# Design review: a minibinder against flagellar FliJ

The target is the flagellar protein FliJ.

Target sequence: MKFRYVYQKVVDLKSNEKTQAEWMLSAAIGRLQSEQRSLEQLLEEKANTAAVIAAEAESTASMIKLQELQRYMDFLDQAIERKLADIRAAEVNVEHKKTILKGKMLDEKVWLKAKEKAMDKFRHEMLLREQNELDEMATVRFAMRAR

Starting binder sequence: SKREEMARETKVALDIAKIILQMLIEMAEEVKEKIKKVPPGSEEHEELKELREDLLEDIEDMVIVVAELQEKYDALQ

A model of the two together, with the target as the first chain:
């Protein structure tokens, strides 16, 4: 007799929900990494601009050019502040997705454990049935030989 | 190239596996702390111990998955 778990559709649902939460976490991490790379690019551009300002200040400097470079530095500083806020928001989202995944992992474990216990009970009942069948055959064989 | 595409896919899988491994470790520690707050011999205490044991098994399996993905990624370099 073959084991068939009555609640297999619930087990499958919980496993699918866990898989979906894994994909959502992966996407959230990818977004965070993209924002971090964007920050790195802004910091590099700021360092490059600072070097240009320093070089212009050491030469026969144009006041108009230095003012333009400083306005660009101010723009970069504002962009960096916005990107840092974006990174913080992406970090919060990653932690949110981790919490959801933890819940789905625990849900799946509960149902897999329930299935395991049901399967162990079924196997035990099958072993008892097999032992009873063997005992019955031995009794019949003994009775036949006594005759 | 096909090799470069496989390396990128393997790297993504490796990064995700490492995050899941770290999360499993954190979950096992959280359960360990909950066990300390529950009366020994209670049904809840035994259930929490079983949960932690299951998490430790998942950690062992994920360590193997991470190691296999790391080897695959290294071979594609």
């Amino acid at each position: 007799m073959k084991f068939r778990y009555v609640y297999q559709k619930v087990v499958d649902l919980k496993s699918n929900e866990k898989t979906q939460a894994e994909w959502m976490l992966s996407a959230a991490i990818g977004r965070l990494q993209s924002e971090q790379r964007s920050l790195e690019q802004l910091l590099e551009e700021k360092a490059n601009t600072a070097a240009v300002i320093a070089a212009e200040a050491e030469s026969t400097a144009s006041m108009i050019k230095l003012q333009e470079l400083q306005r660009y530095m101010d723009f970069l500083d504002q962009a960096i502040e916005r990107k840092l806020a974006d990174i913080r928001a992406a970090e919060v989202n990653v932690e949110h997705k981790k919490t959801i995944l933890k819940g789905k992992m625990l849900d799946e474990k509960v149902w897999l454990k329930a299935k395991e216990k049901a399967m162990d009970k079924f196997r035990h009942e099958m072993l008892l049935r097999e032992q009873n069948e063997l005992d019955e055959m031995a009794t019949v064989r003994f009775a036949m030989r006594a005759r | 190239s096909k090799r470069e595409e496989m390396a990128r896919e393997t790297k993504v899988a490796l990064d995700i596996a490492k995050i899941i491994l770290q999360m499993l470790i954190e979950m096992a520690e959280e359960v360990k702390e909950k066990i300390k707050k529950v009366p020994p011999g209670s049904e809840e205490h035994e259930e929490l111990k079983e949960l932690r044991e299951d998490l430790l098994e998942d950690i062992e399996d994920m360590v193997i998955v991470v190691a296999e993905l790391q080897e695959k990624y290294d071979a594609l370099q």

All structures and binding effects described here were predicted by computation, not measured.

## The middle of both binder helices

The first variant changed binder Glu50 to Gln and likely tied on predicted binding with the parent sequence, meaning the best design so far, here the starting binder. Glu50, on helix 2, had only grazed target Lys113 and Lys117, whereas Gln50 rested against Lys113. Elsewhere, binder Ile20 and Met23 reached target Met105 and binder Glu47 paired with target Lys117, while binder Ile19 lost target Ile29. These shifts may have offset one another, and the substitution was not kept.

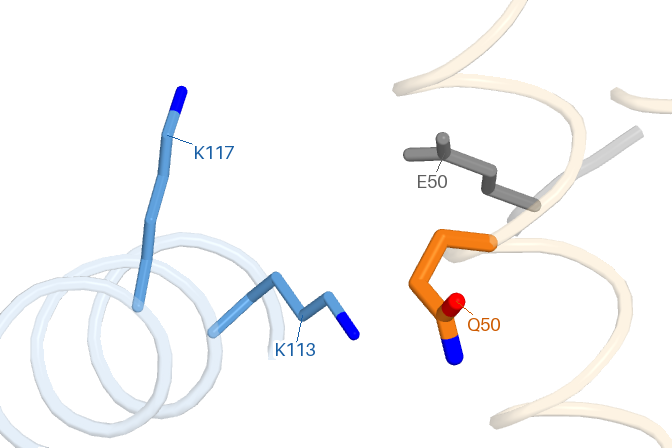
Binder Glu50 to Gln beside target Lys113 and Lys117, with the old side chain in gray, the new one in orange and target residues in blue. Only one of the repeated predictions is pictured each time, with dashes for its possible hydrogen bonds; only those that persist from model to model count as bonds in the text.

Introduced together into the binder, Met27 to Asp and Asp54 to Glu were a large setback for predicted binding. Met27, on helix 1, had lain against target Lys102, Met105 and Leu106, and Asp54 against target Lys109. The variant could not be placed reliably on the target and was dropped. Burying a charge against methionine and leucine was a plausible cause, although this pair alone could not separate the substitutions.

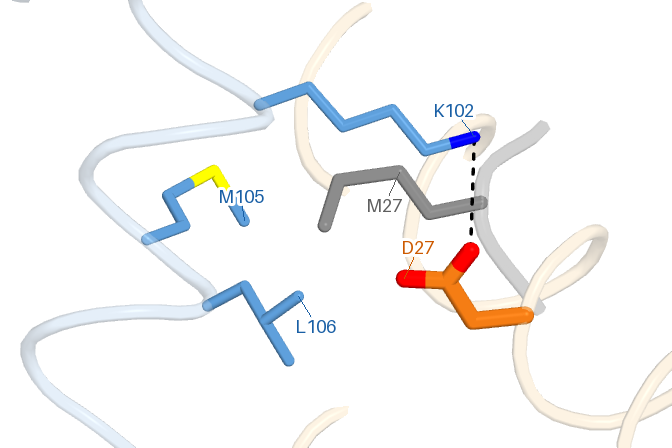
Binder Met27 to Asp, shown with target Lys102, Met105 and Leu106.

## The patch around target Lys113

Changing binder Glu47 to Phe left the modelled hold on the target far tighter than that of the parent sequence. Glu47 had made no consistent contact, but the ring lay across target Val110, Lys113, Ala114 and Lys117. Valine, alanine and the hydrocarbon stems of lysines can form a nonpolar bed, and covering it probably supplied the gain. Binder Leu51 also reached target Val110, and binder Glu50 formed a salt bridge with target Lys117 while nearing the like-charged Glu116. Binder Leu55 lost target Lys109. Phe47 was carried forward.

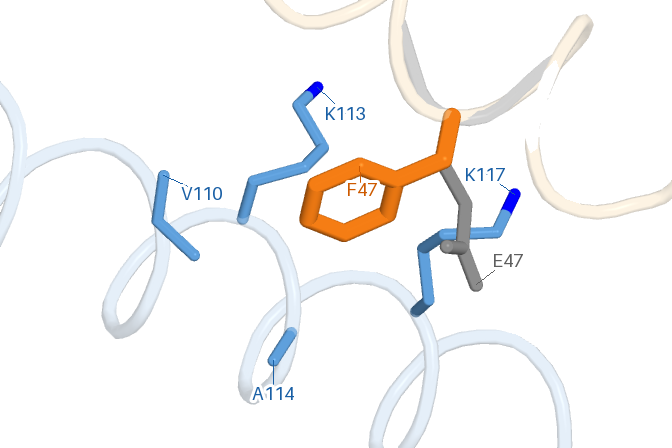
Binder Glu47 to Phe with target Val110, Lys113, Ala114 and Lys117, the old binder superimposed on the new pose.

The next variant, binder Phe47 to Ser with Asp54 to Lys, was a large predicted regression from the parent sequence. Ser47 hydrogen-bonded to target Lys113 but gave up the ring's broad packing. Lys54 formed a salt bridge with target Glu116 in place of the one Asp54 had made with Lys113. Binder Glu50 also lost Lys113, while binder Leu55 regained target Lys109. Both the uncovered patch and the rearranged charge pairs may have contributed, and neither substitution was retained.

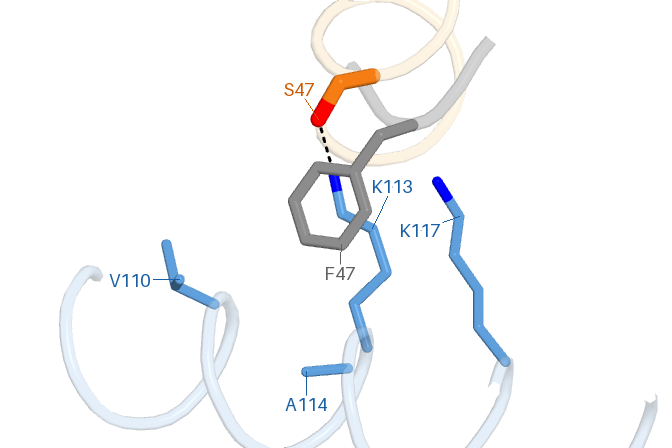
Binder Phe47 to Ser, shown with target Val110, Lys113, Ala114 and Lys117.

Against the parent sequence, binder Glu50 to Ser likely tied on computed binding. The glutamate had formed salt bridges with target Lys113 and Lys117 but sat near target Glu116. Serine stayed against Lys113 and hydrogen-bonded to it. Relief from repulsion may have balanced the lost attraction, or the bridges may have been worth little. Glu50 stayed.

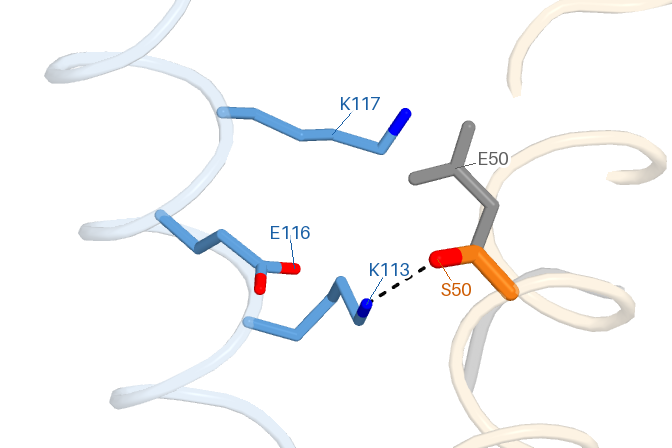
Binder Glu50 to Ser beside target Lys113, Glu116 and Lys117.

## The nonpolar surface from target Ile29 to Val110

Introduced into helix 1 of the binder, Ile19 to Gln was a setback for predicted binding. Isoleucine had touched both target Ile29 and Lys98. Glutamine remained against Lys98 and added a hydrogen bond to it, but no longer met Ile29. That bond apparently did not repay the lost hydrophobic contact, even with binder Leu55 returning to target Lys109. The parent sequence kept Ile19.

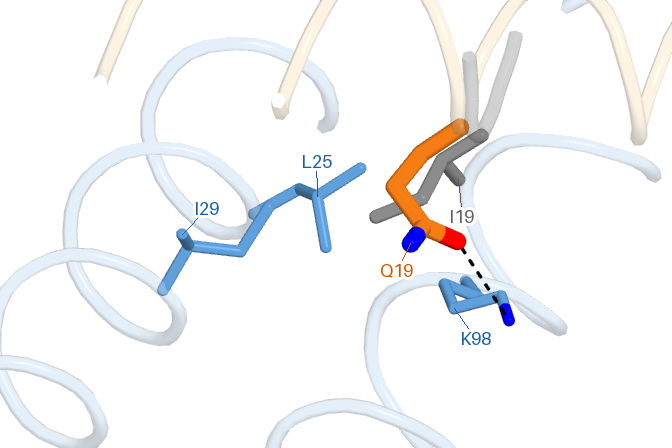
Binder Ile19 to Gln, shown with target Leu25, Ile29 and Lys98.

Combining binder Ile19 to Asp with Leu51 to Tyr left the expected hold on the target far looser. In the parent sequence, Ile19 had covered target Ile29 and Lys98, and Leu51 had fitted against target Lys109 and Val110. No dependable arrangement of the complex emerged, so new contacts could not be read. A charge at position 19 may have extended the problem seen with glutamine, and tyrosine may have been too bulky for its site. Both were discarded.

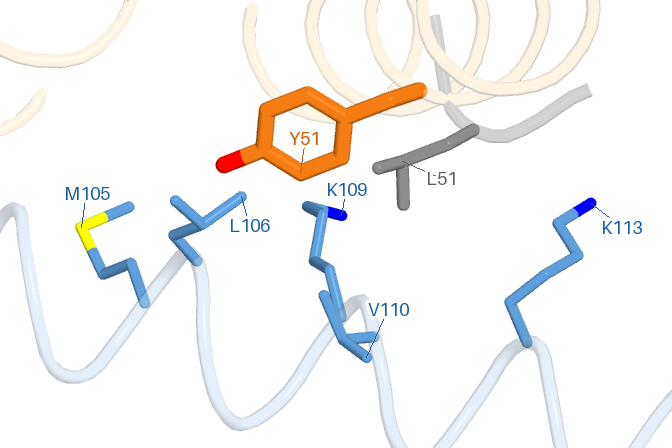
Binder Leu51 to Tyr among target Met105, Leu106, Lys109, Val110 and Lys113.

The variant pairing binder Met23 to Leu with Met27 to Ile was a predicted improvement on the parent sequence. Leu23 kept target Leu101, Lys102 and Met105 but let go of Lys98, and Ile27 met target Lys102, Met105 and Leu106 just as methionine had. Binder Leu55 regained target Lys109. The contacts changed too little to explain the gain, though branched side chains, being less flexible than methionine, may lose less freedom on binding. Both substitutions were carried forward, their separate shares unknown.

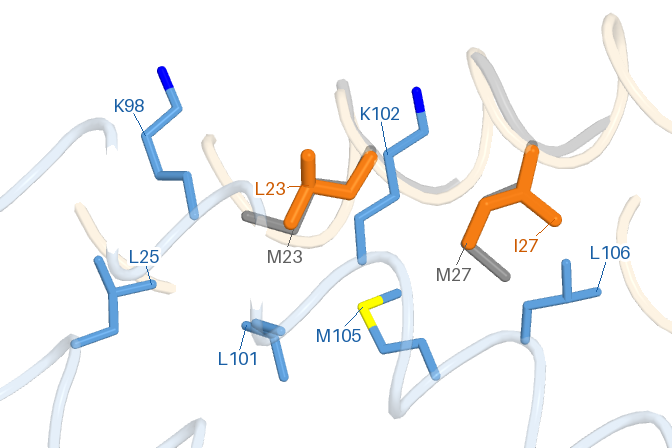
Binder Met23 to Leu and Met27 to Ile, shown with target Lys98, Leu101, Lys102, Met105 and Leu106.

Against this new parent sequence, binder Ile16 to Val likely won on predicted binding. Ile16 had touched only target Ser26, while the smaller valine touched both Ser26 and Ile29. Binder Val12 also came onto target Ile29. Removing one carbon may have let this end of helix 1 settle more snugly, which would explain how a shorter side chain reached an additional neighbour. Val16 was adopted.

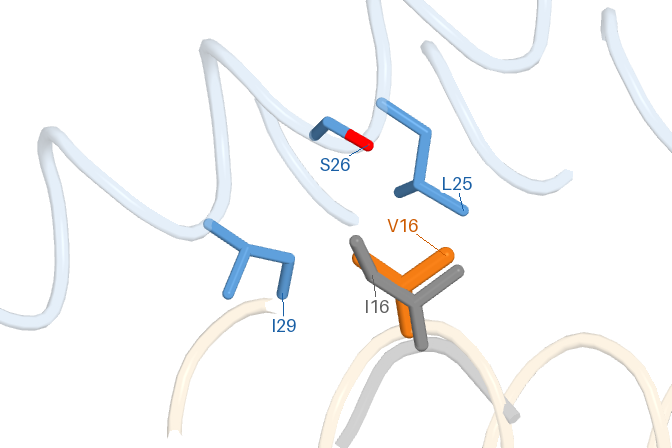
Binder Ile16 to Val beside target Leu25, Ser26 and Ile29.

Introduced into this binder, Leu23 to Phe was a neutral change for modelled binding. The ring kept target Lys102 and Met105 and exchanged Leu101 for Lys98. Along the helix, binder Val16 and Ile19 lost target Ile29, while binder Asp15, Val16 and Ile20 picked up target Ile29, Leu25 and Glu22, respectively. The extra bulk seemed to redistribute the packing without improving it, and Leu23 stayed.

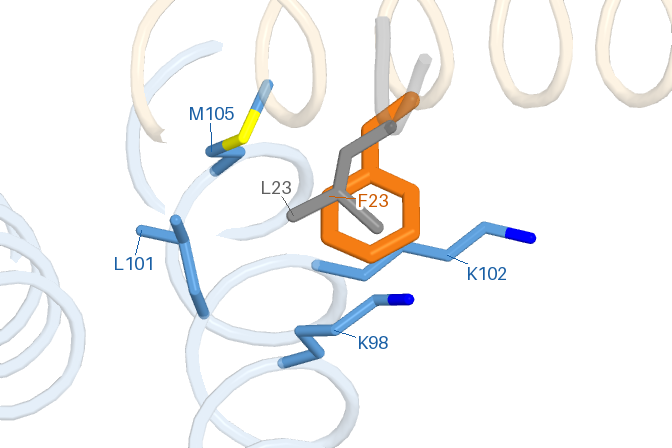
Binder Leu23 to Phe, shown with target Lys98, Leu101, Lys102 and Met105.

## Acidic positions facing the target's lysines

Changing binder Asp58 to Glu left the predicted hold on the target about as it was. Either acid at this helix 2 position formed a salt bridge with target Lys109, whose flexible side chain could presumably accommodate the difference in length. Asp58 was retained.

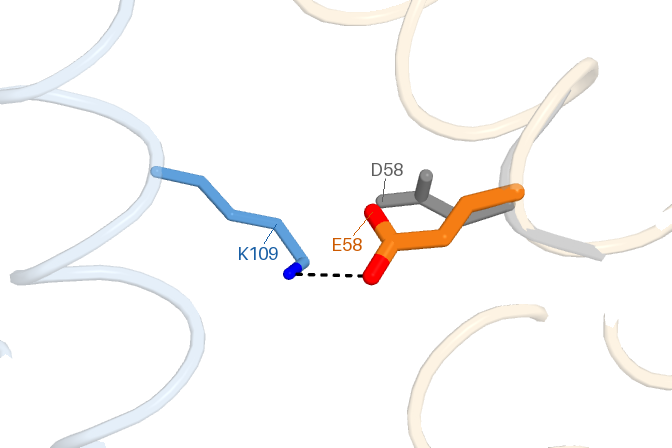
Binder Asp58 to Glu opposite target Lys109.

The converse substitution on helix 1, binder Glu30 to Asp, brought essentially no computed change from the parent sequence. The shorter acid preserved the salt bridge with target Lys102, suggesting that exact reach mattered little here either. Glu30 remained.

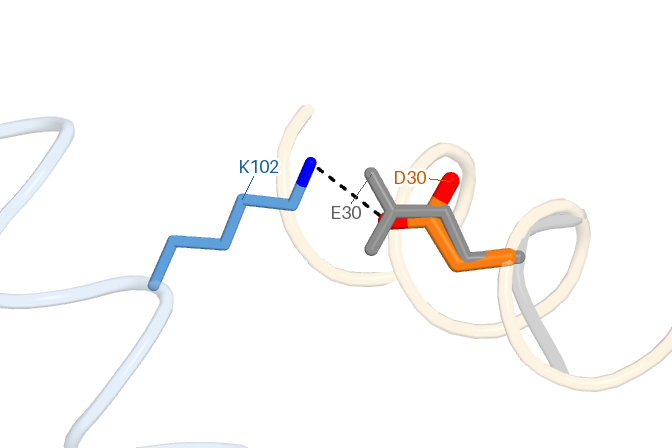
Binder Glu30 to Asp opposite target Lys102.

Against the parent sequence, binder Glu26 to Ser likely tied on predicted binding. A salt bridge with target Lys102 became a hydrogen bond to the same residue. Because binder Glu30 also paired with that lysine, the charge at position 26 may have been dispensable. The serine was not taken forward.

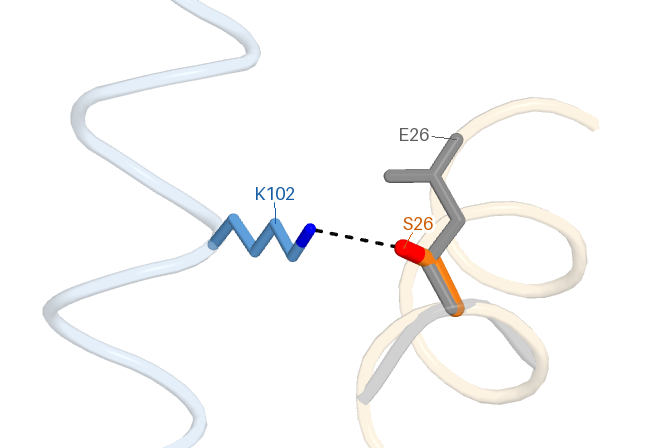
Binder Glu26 to Ser beside target Lys102.

Introduced alone, binder Asp54 to Glu was neutral for expected binding. Both acids formed a salt bridge with target Lys113 and lay near target Glu116. The longer one also leaned on Lys113, and binder Glu50 was no longer close to Glu116. Asp54 stayed. The tie pointed to Met27 to Asp as the likelier cause of the earlier paired setback, although the parent sequence had changed in between.

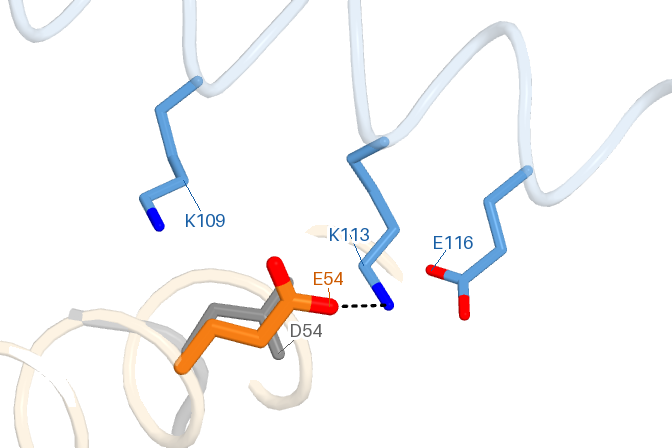
Binder Asp54 to Glu, shown with target Lys109, Lys113 and Glu116.

Shortening binder Glu50 to Asp left the modelled hold much like that of the parent sequence. Aspartate rested against target Lys113 and Lys117 and kept the salt bridge with Lys117. It lost both the bridge with Lys113 and the proximity to target Glu116, changes that may have cancelled. It was not adopted.

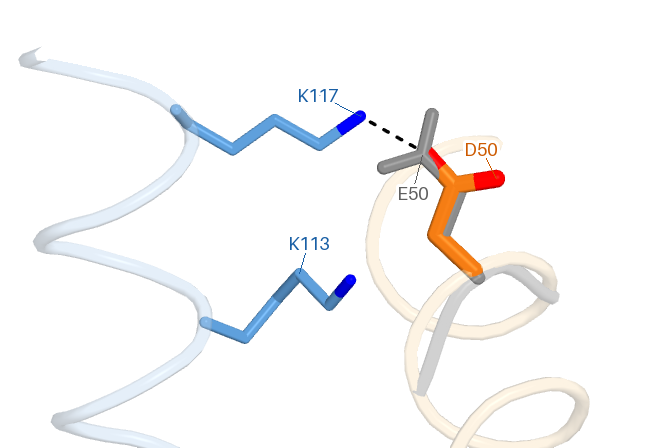
Binder Glu50 to Asp beside target Lys113 and Lys117.

A charge reversal, binder Glu50 to Lys, produced no appreciable change from the parent sequence in predicted binding. Lys50 lay against target Lys113 without the glutamate's salt bridges or its repulsion from target Glu116. Target Lys117 paired with binder Glu43 instead and lost contact with binder Phe47. That replacement partner may have helped, but the ties with Gln, Ser and Asp suggested more simply that charge at position 50 mattered little. Glu50 was kept.

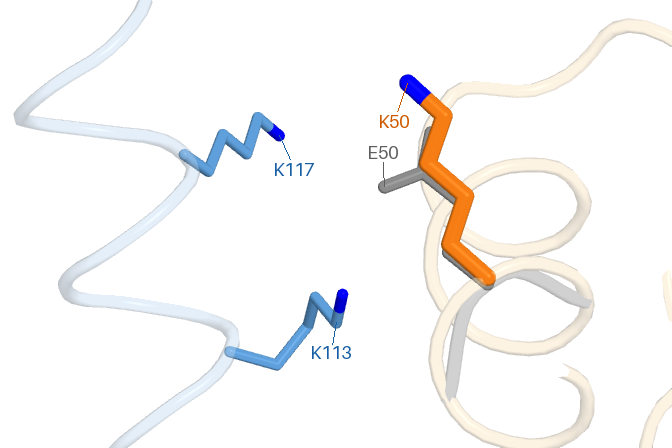
Binder Glu50 to Lys beside target Lys113 and Lys117.

## The interface as a whole

The best design overall carried Ile16 to Val, Met23 to Leu, Met27 to Ile and Glu47 to Phe. It was predicted to bind far better than the starting binder, with a confidently modelled interface.

Final binder sequence: SKREEMARETKVALDVAKIILQLLIEIAEEVKEKIKKVPPGSEEHEFLKELREDLLEDIEDMVIVVAELQEKYDALQ

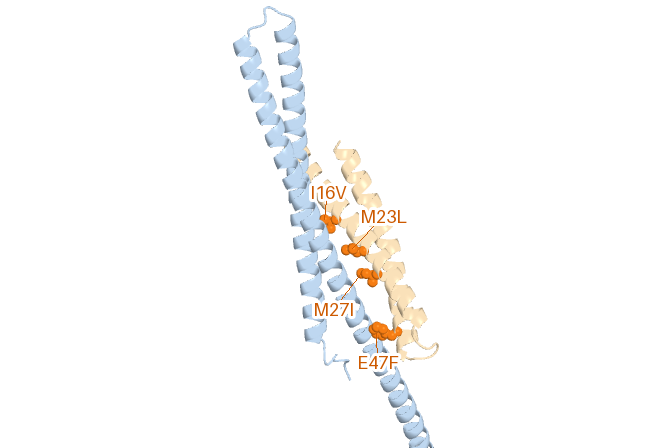
The whole final complex, with the target in pale blue, the binder in pale orange and the side chains that differ from the start as orange spheres.

The predictions favored nonpolar coverage from both binder helices. On helix 2, the largest gain came from the aromatic Phe47, lying over target Val110, Ala114 and the stems of Lys113 and Lys117, with binder Leu51 alongside. On helix 1, they favored the branched pair Leu23 and Ile27 around target Met105, although position 23 also accepted Phe. Near target Ile29, they preferred a compact valine at binder position 16 and a hydrophobic side chain at position 19.

Binder acids at positions 26, 30, 50, 54 and 58 complemented the target's lysines but offered little predicted gain when varied singly. Positions 30, 54 and 58 took either acid, position 26 accepted serine, and position 50 tolerated even a reversed charge. Removing several of these charges at once was not tested.

The predictions argued against putting polar or charged side chains in place of the hydrophobic ones at binder positions 19, 27 and 47. Every variant that did so fared worse, even where a new hydrogen bond formed, though only Ile19 to Gln tested such a replacement alone. Despite the many lysines on this face of FliJ, the favored approach was to fit its nonpolar patches first and arrange the charges around them.